Nanobody mutations at the surface of an archaeal PadR protein

The target is the transcription regulator PadR N-terminal domain-containing protein from Archaea.

Target sequence, possibly a single domain of the protein: MKKGSVQLCLLALVAKEQKYGFQIVKELRELSNGFFDLKEGTLYPALRRLEERGFVESRWVEPETGVPRKYYRITDRGRRALAEATEVWDRMTAGTRRVLEGAR

Starting nanobody (VHH), numbered sequentially and not by an antibody scheme: EVQLVESGGGLVQPGGSLRLSCAASGRISDFLLMAWYRQAPGKGRELVAGILSYGATEYADSVKGRFTISRDNAKNTLYLQMNSLRPEDTAVYYCAAGNYPGDPEILKFPRVYDYWGQGTLVTVSS

The two are predicted to dock like this:
Amino acid sequence: MKKGSVQLCLLALVAKEQKYGFQIVKELRELSNGFFDLKEGTLYPALRRLEERGFVESRWVEPETGVPRKYYRITDRGRRALAEATEVWDRMTAGTRRVLEGAR
Amino acid sequence: EVQLVESGGGLVQPGGSLRLSCAASGRISDFLLMAWYRQAPGKGRELVAGILSYGATEYADSVKGRFTISRDNAKNTLYLQMNSLRPEDTAVYYCAAGNYPGDPEILKFPRVYDYWGQGTLVTVSS
């Protein structure tokens, strides 16, 4: 359950603008009030899976000083996947909430 | 103040094997990336093999299928198993470690490594 939520969140974050890994971790933690606090061993495999599915693309940027950064951006296929996944998430959360309230 | 010390280099005939070891004064589990680099006389340093904290690896095309990188956190040692050695593998081999996060391609950038060993010489000759 948390895994599917993480992939949805990653896709949403890069949909607004391209980002590198540290930006993604920071924004995800901030927007979720610390609920999502990803380590690199979770973040980068998840981004690779999104890239393998064609939902994001990546490119390396090597500055004149400092270290290289890999930026991720959403693809057209990724935007469609995000829209579909968001709709499913909305229906799932609403349905779950009704069950939890009815079982009280 | 982390120190990396390589060992296991030496003279070996073509087709032979060596295993290099890299001991660290700090815990190797604390590094996000570790790698073996090599430098032949008159050439620049190049990545041989690297490993990320989550287990992903990267190898130079010239060593794929012959060399294997591994970490043993319990022994606090990074290893490079080198099989089917060739004269062109002759070089000083360096252990490197850093804390820059990334996917496996980050291992190819020397600037991401904060600590380097002093090197161990491997000579492959008849």

Every structure and binding outcome described here is a computational prediction, with no measurement behind it.

The first variant changes the binder's Glu105 to Val in CDR3, and predicted affinity falls below that of the starting design. The glutamate lies against target Trp60, hydrogen bonds to it and forms a salt bridge with target Lys70. A valine side chain can make neither polar interaction, but the variant has no reliable bound model, so the cause is uncertain.

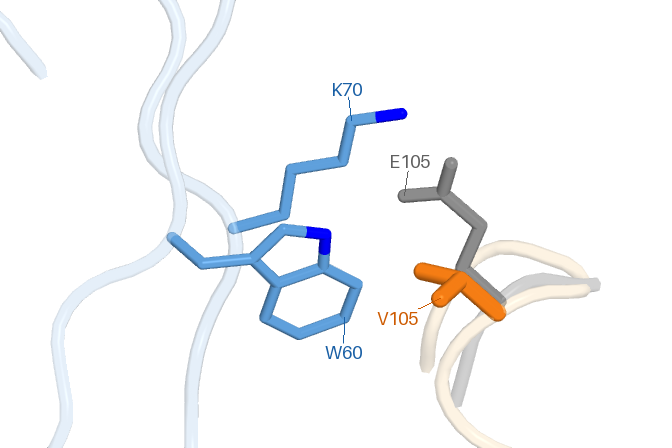
Glu105 to Val beside target Trp60 and Lys70, with the old side chain in gray, the new one in orange and target residues in blue. Only one of the repeated predictions is pictured each time, with dashes for its possible hydrogen bonds; the description keeps to bonds found in a majority of the models.

Mutating Arg111 to Leu, also in CDR3, is expected to hurt. The arginine hydrogen bonds to the backbone of Gly66 in a target loop. Leucine is shorter and has no side-chain donor, which may account for the loss, though its position cannot be modelled with confidence.

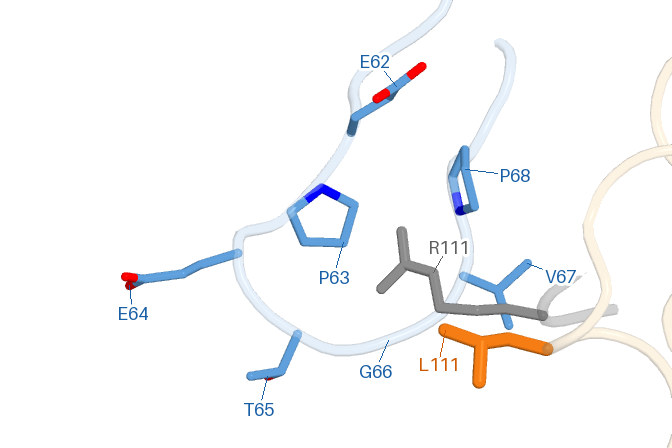
Arg111 to Leu, with the target loop from Glu62 to Pro68.

In CDR2, Tyr54 to Val gives a poorer predicted binder. The tyrosine rests on Glu40 and Gly41 of a target helix, where the absence of a side chain at glycine can let a flat ring approach the backbone. Valine is probably too short to cover this patch, although the variant's placement is unresolved.

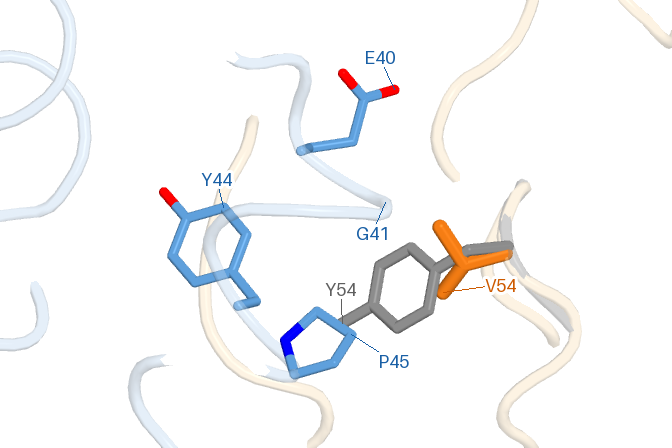
Tyr54 to Val, overlaid on the starting design's pose, with target Glu40, Gly41, Tyr44 and Pro45.

With Tyr54 to Phe, predicted affinity falls. Phenylalanine retains the ring and lacks only the hydroxyl, so an aromatic group alone seems insufficient beside target Glu40 and Gly41. The tyrosine shows no hydrogen bond to the target and the variant has no dependable pose, so the contacts leave this result unexplained.

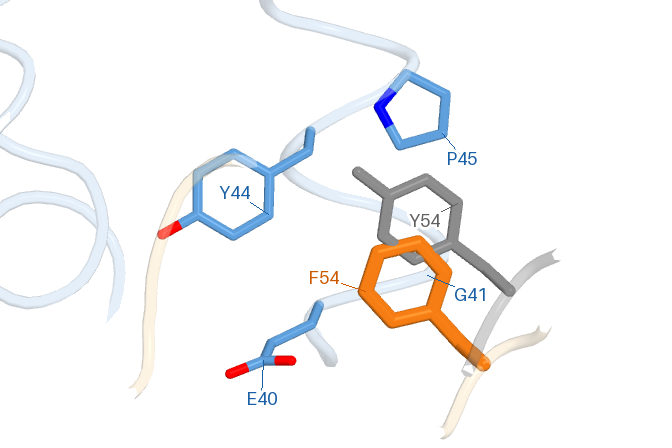
Tyr54 to Phe near target Glu40, Gly41, Tyr44 and Pro45.

The variant carrying Arg111 to Tyr is a poorer predicted binder than the start. Tyrosine can donate a hydrogen bond, but its rigid ring may not deliver the donor to the backbone of target Gly66, and it brings no positive charge to this acidic loop. No trustworthy bound arrangement is available to check either idea.

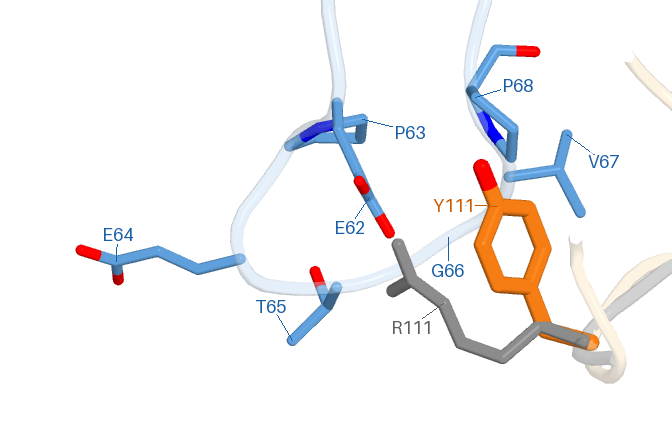
Arg111 to Tyr, superimposed on the starting design's pose, along target residues Glu62 to Pro68.

Shortening Glu105 to Asp leaves predicted affinity about the same, and the starting design remains the current lead. Aspartate preserves the carboxylate that glutamate offers to target Trp60 and Lys70. The model is too uncertain to show whether the shorter side chain still reaches them.

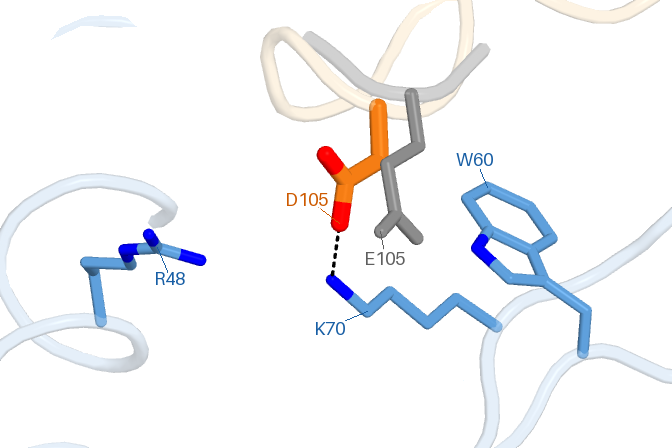
Glu105 to Asp, with target Arg48, Trp60 and Lys70.

Changing Phe109 to Met in CDR3 is expected to hurt. The phenylalanine sits against target Trp60, Glu62 and Pro68, spanning a strand and the adjoining loop. Methionine is hydrophobic but narrower and more flexible, so it plausibly covers this surface less well than a ring. Its own contacts cannot be assigned reliably.

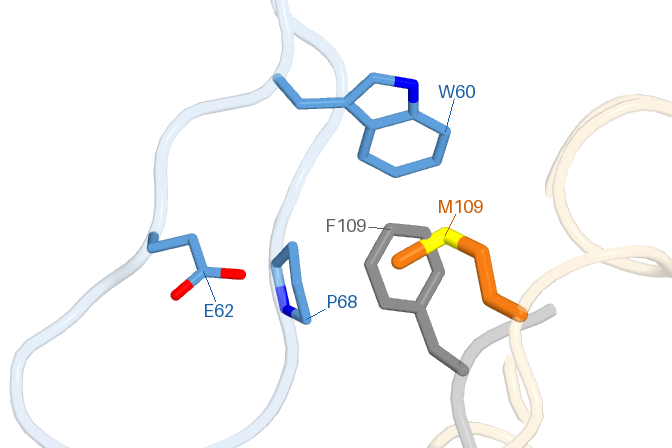
Phe109 to Met among target Trp60, Glu62 and Pro68.

Glu105 to Trp makes a poorer predicted binder. The mutation removes the charge that pairs with target Lys70 and introduces a large ring at a position next to target Trp60. No convincing pose emerges, but together with the valine result it suggests that hydrophobic bulk is unwelcome here.

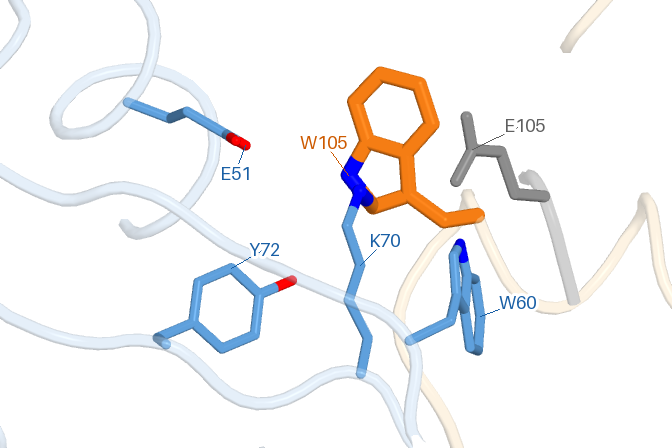
Glu105 to Trp, with target Glu51, Trp60, Lys70 and Tyr72.

On mutating Pro101 to Lys in CDR3, predicted affinity rises, and this variant becomes the current lead. Proline touches target Glu40 and Tyr44, whereas lysine lies only against Glu40, with no salt bridge despite their opposite charges. Nearby, binder Asp103 gains contact with target Trp60 and a hydrogen bond to target Tyr72, and binder Pro104 settles on target Tyr44. Binder Leu32 leaves target Glu40, and binder Tyr100 loses its hydrogen bond to the backbone of target Pro68. These shifts suggest that removing proline's backbone constraint lets CDR3 seat differently.

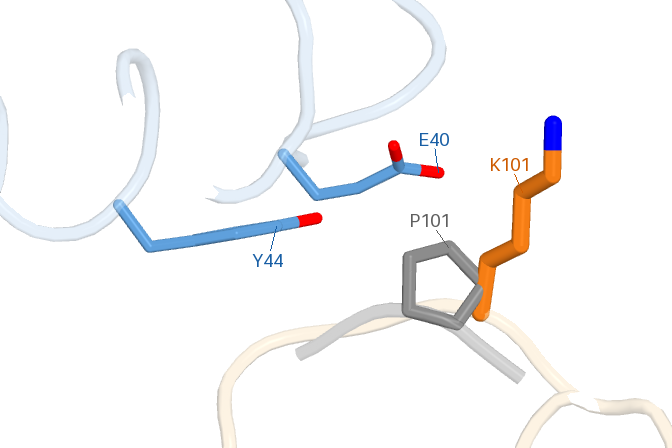
Pro101 to Lys beside target Glu40 and Tyr44.

On this new background, Pro104 to Ser is expected to hurt severely. This CDR3 proline rests on target Tyr44, a favorable pairing of a nonpolar ring with an aromatic one. Serine offers less surface and loosens the backbone, and either effect could matter, since the variant cannot be placed well enough to separate them.

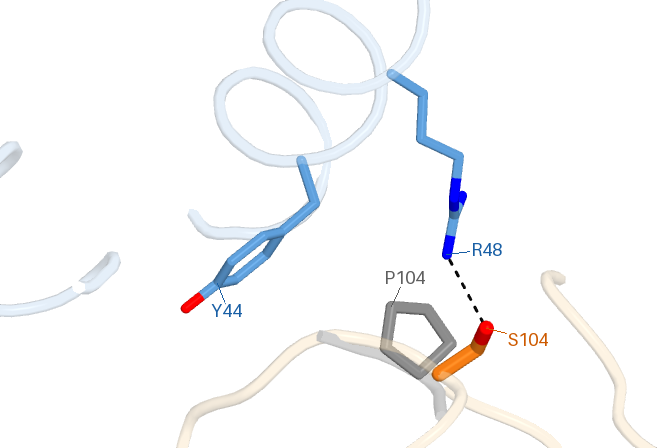
Pro104 to Ser, with target Tyr44 and Arg48.

Arg111 to Lys produces no appreciable change in predicted affinity and is not carried forward. In the current lead, arginine forms a salt bridge with target Glu62 and hydrogen bonds to the backbones of target Pro63 and Gly66. Lysine keeps the salt bridge and the Pro63 bond, loses the Gly66 bond and lies along target Glu62 and Pro68. Set beside leucine and tyrosine, this points to a preference for a long, positively charged donor.

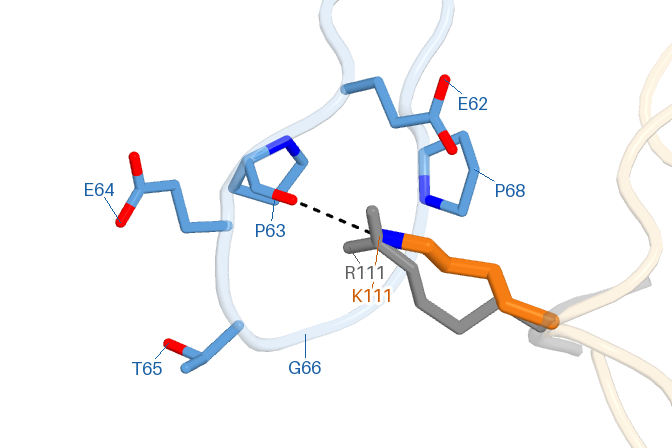
Arg111 to Lys at the target loop containing Glu62, Pro63, Gly66 and Pro68.

Enlarging Ile106 to Tyr in CDR3 yields a far poorer predicted binder. Isoleucine fits against target Trp60 and Pro68, nonpolar partners that suit a compact aliphatic side chain. The longer tyrosine may crowd this spot or bury its hydroxyl, though no credible bound model confirms either.

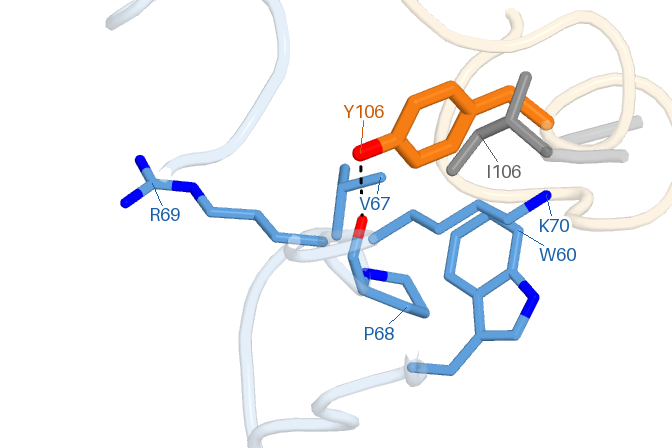
Ile106 to Tyr, with target Trp60 and residues Val67 to Lys70.

Glu105 to Gly is expected to help, and it joins Lys101 in the current lead. The hydrogen bond to target Trp60 and the salt bridge with target Lys70 disappear, and glycine only grazes Trp60, so the contacts do not explain the gain. Glycine may permit a more comfortable backbone turn. That reading fits the neutral aspartate and the unfavorable valine and tryptophan, although those were tried on the starting design.

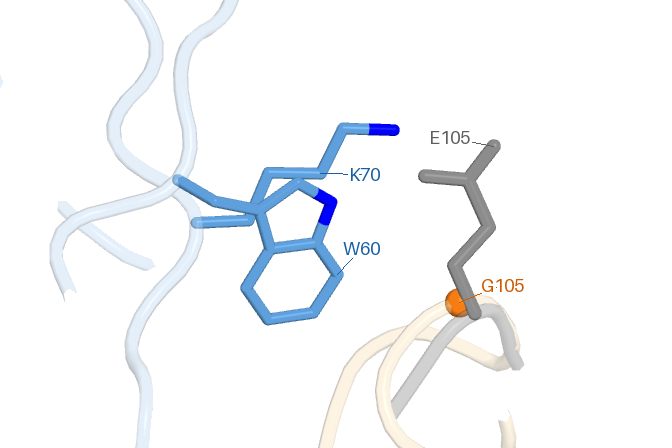
Glu105 to Gly next to target Trp60 and Lys70.

After Tyr54 to Met, predicted affinity falls relative to the current lead. Methionine merely brushes target Glu40 and Gly41, where tyrosine makes firm contact. Binder Lys108 newly meets target Trp60, but this apparently does not make up for the thinner coverage of the helix.

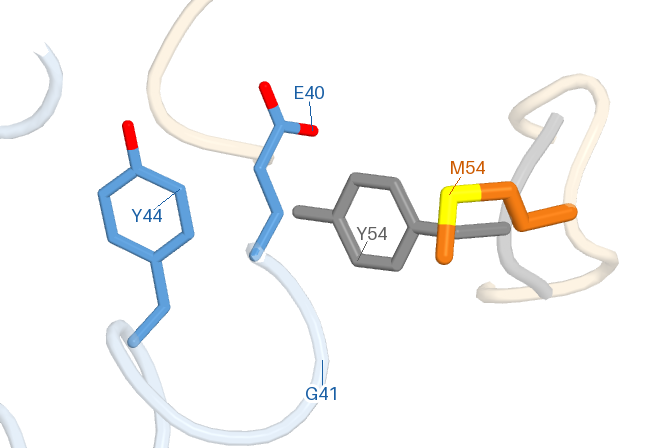
Tyr54 to Met, with target Glu40, Gly41 and Tyr44.

The CDR3 mutation Gly102 to Gln gives a poorer predicted binder. Glycine has only glancing contact with target Glu40 and Tyr44, while glutamine hydrogen bonds to the backbone of target Pro68 and leans on target Arg69. However, binder Pro104 comes away from target Tyr44, and binder Arg111 no longer packs against target Glu62. Accommodating the new side chain seems to disturb the rest of the loop.

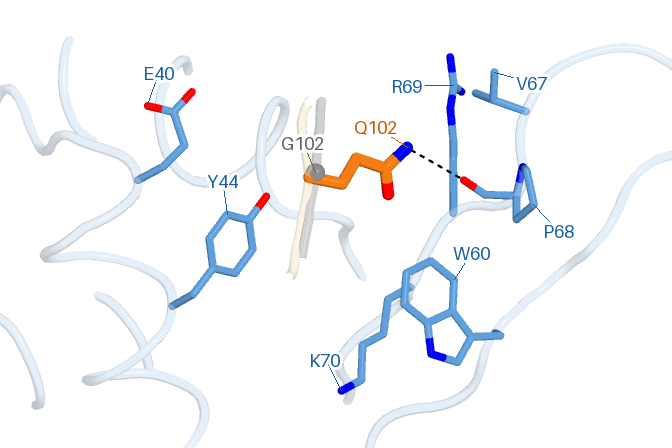
Gly102 to Gln among target Glu40, Tyr44, Trp60, Pro68 and Arg69.

Tyr54 to Val, now made alongside Lys101 and Gly105, is expected to hurt. Valine keeps no consistent contact with the target, leaving the Glu40 and Gly41 patch without the tyrosine's cover. This supports the earlier inference that a short branched side chain cannot reach the helix from CDR2.

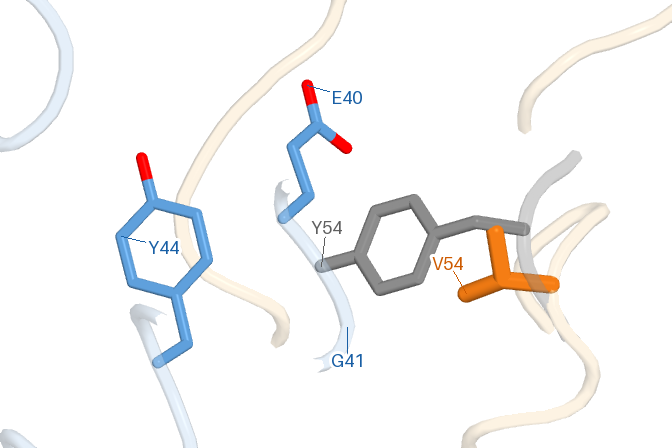
Tyr54 to Val near target Glu40, Gly41 and Tyr44.

Lys101 to Ser makes a better predicted binder, which takes over as the current lead. By this stage the lysine scarcely touches target Glu40. Serine hydrogen bonds to that residue, and the backbone of binder Gly102 gains a hydrogen bond to it as well. A small polar side chain probably lets the loop approach more closely than lysine does, while keeping the freedom that proline denies.

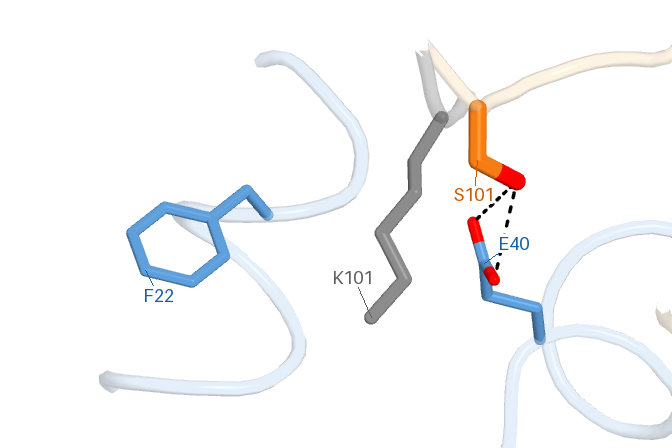
Lys101 to Ser, with target Phe22 and Glu40.

With Asp103 to Val in CDR3, predicted affinity falls. Aspartate nestles against target Tyr44, Trp60 and Lys70, forms a salt bridge with Lys70 and hydrogen bonds to target Tyr72. Valine preserves the packing but not the polar interactions, and a new hydrogen bond from the backbone of binder Pro104 to target Lys70 does not compensate. The carboxylate therefore appears to be the valuable feature.

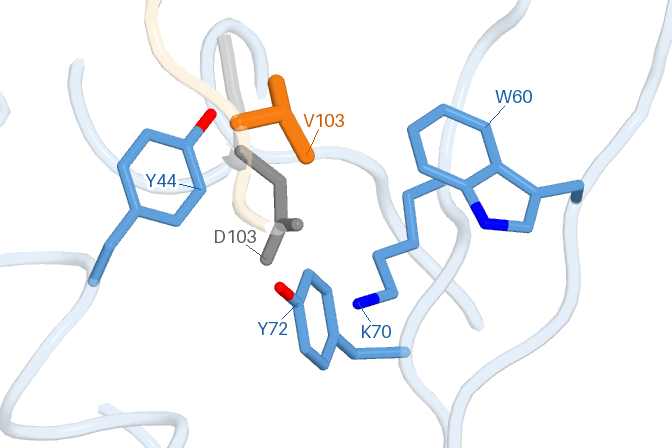
Asp103 to Val among target Tyr44, Trp60, Lys70 and Tyr72.

Mutating Asp103 to Leu is expected to hurt greatly. Like valine, leucine cannot supply a polar side-chain partner for target Lys70 or Tyr72, and its greater length may also crowd target Tyr44 and Trp60. The crowding is conjecture, because the variant has no well-defined binding pose.

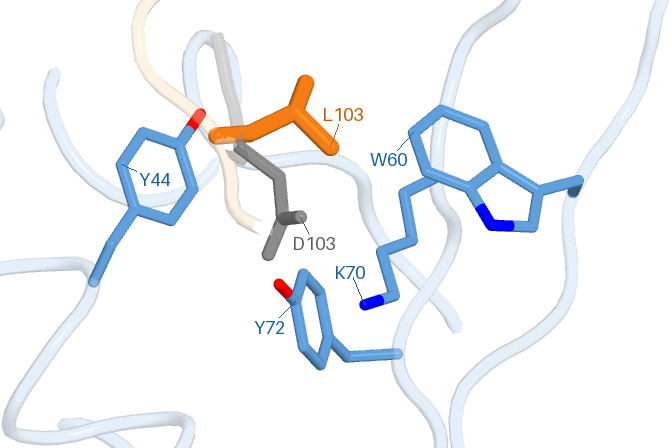
Asp103 to Leu, with target Tyr44, Trp60, Lys70 and Tyr72.

The best design overall carries Pro101 to Ser, reached by way of lysine, and Glu105 to Gly. It is a far better predicted binder than the start, and its interface is modelled with moderate confidence.

Final nanobody sequence: EVQLVESGGGLVQPGGSLRLSCAASGRISDFLLMAWYRQAPGKGRELVAGILSYGATEYADSVKGRFTISRDNAKNTLYLQMNSLRPEDTAVYYCAAGNYSGDPGILKFPRVYDYWGQGTLVTVSS

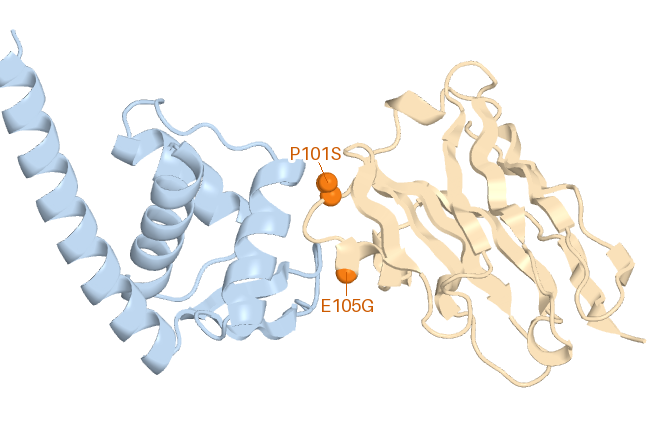
The whole final complex, with the target in pale blue, the binder in pale orange and the side chains that differ from the start as orange spheres.

The predictions favor a binder whose CDR3 spans the target's Glu40 helix, the strand surface at Trp60, Lys70 and Tyr72, and the loop from Glu62 to Pro68. Binder position 103 does best with aspartate, which pairs with target Lys70 and Tyr72. Position 101 prefers a small hydrogen-bonding side chain facing target Glu40, and glycine is favored at 102 and 105. Proline at 104 is worth keeping, perhaps for loop shape, since it is not among the final design's main contacts.

Around target Trp60 and Pro68, the models favor a compact aliphatic residue at binder position 106 and an aromatic ring at 109. Position 111 accepts arginine or lysine to engage the target loop's backbone, and tyrosine at 54 outperforms every replacement tried, including phenylalanine. Binder Tyr100 and Val112 contact target Val67 and Pro68 respectively, but their preferences are untested.

The predictions argue against hydrophobic replacements at binder positions 103, 105 and 111, and against added bulk at 102 and 106. They also caution against judging a mutation by its own contacts alone: predicted affinity rises when Gly105 gives up a salt bridge, and falls when Gln102 adds a hydrogen bond.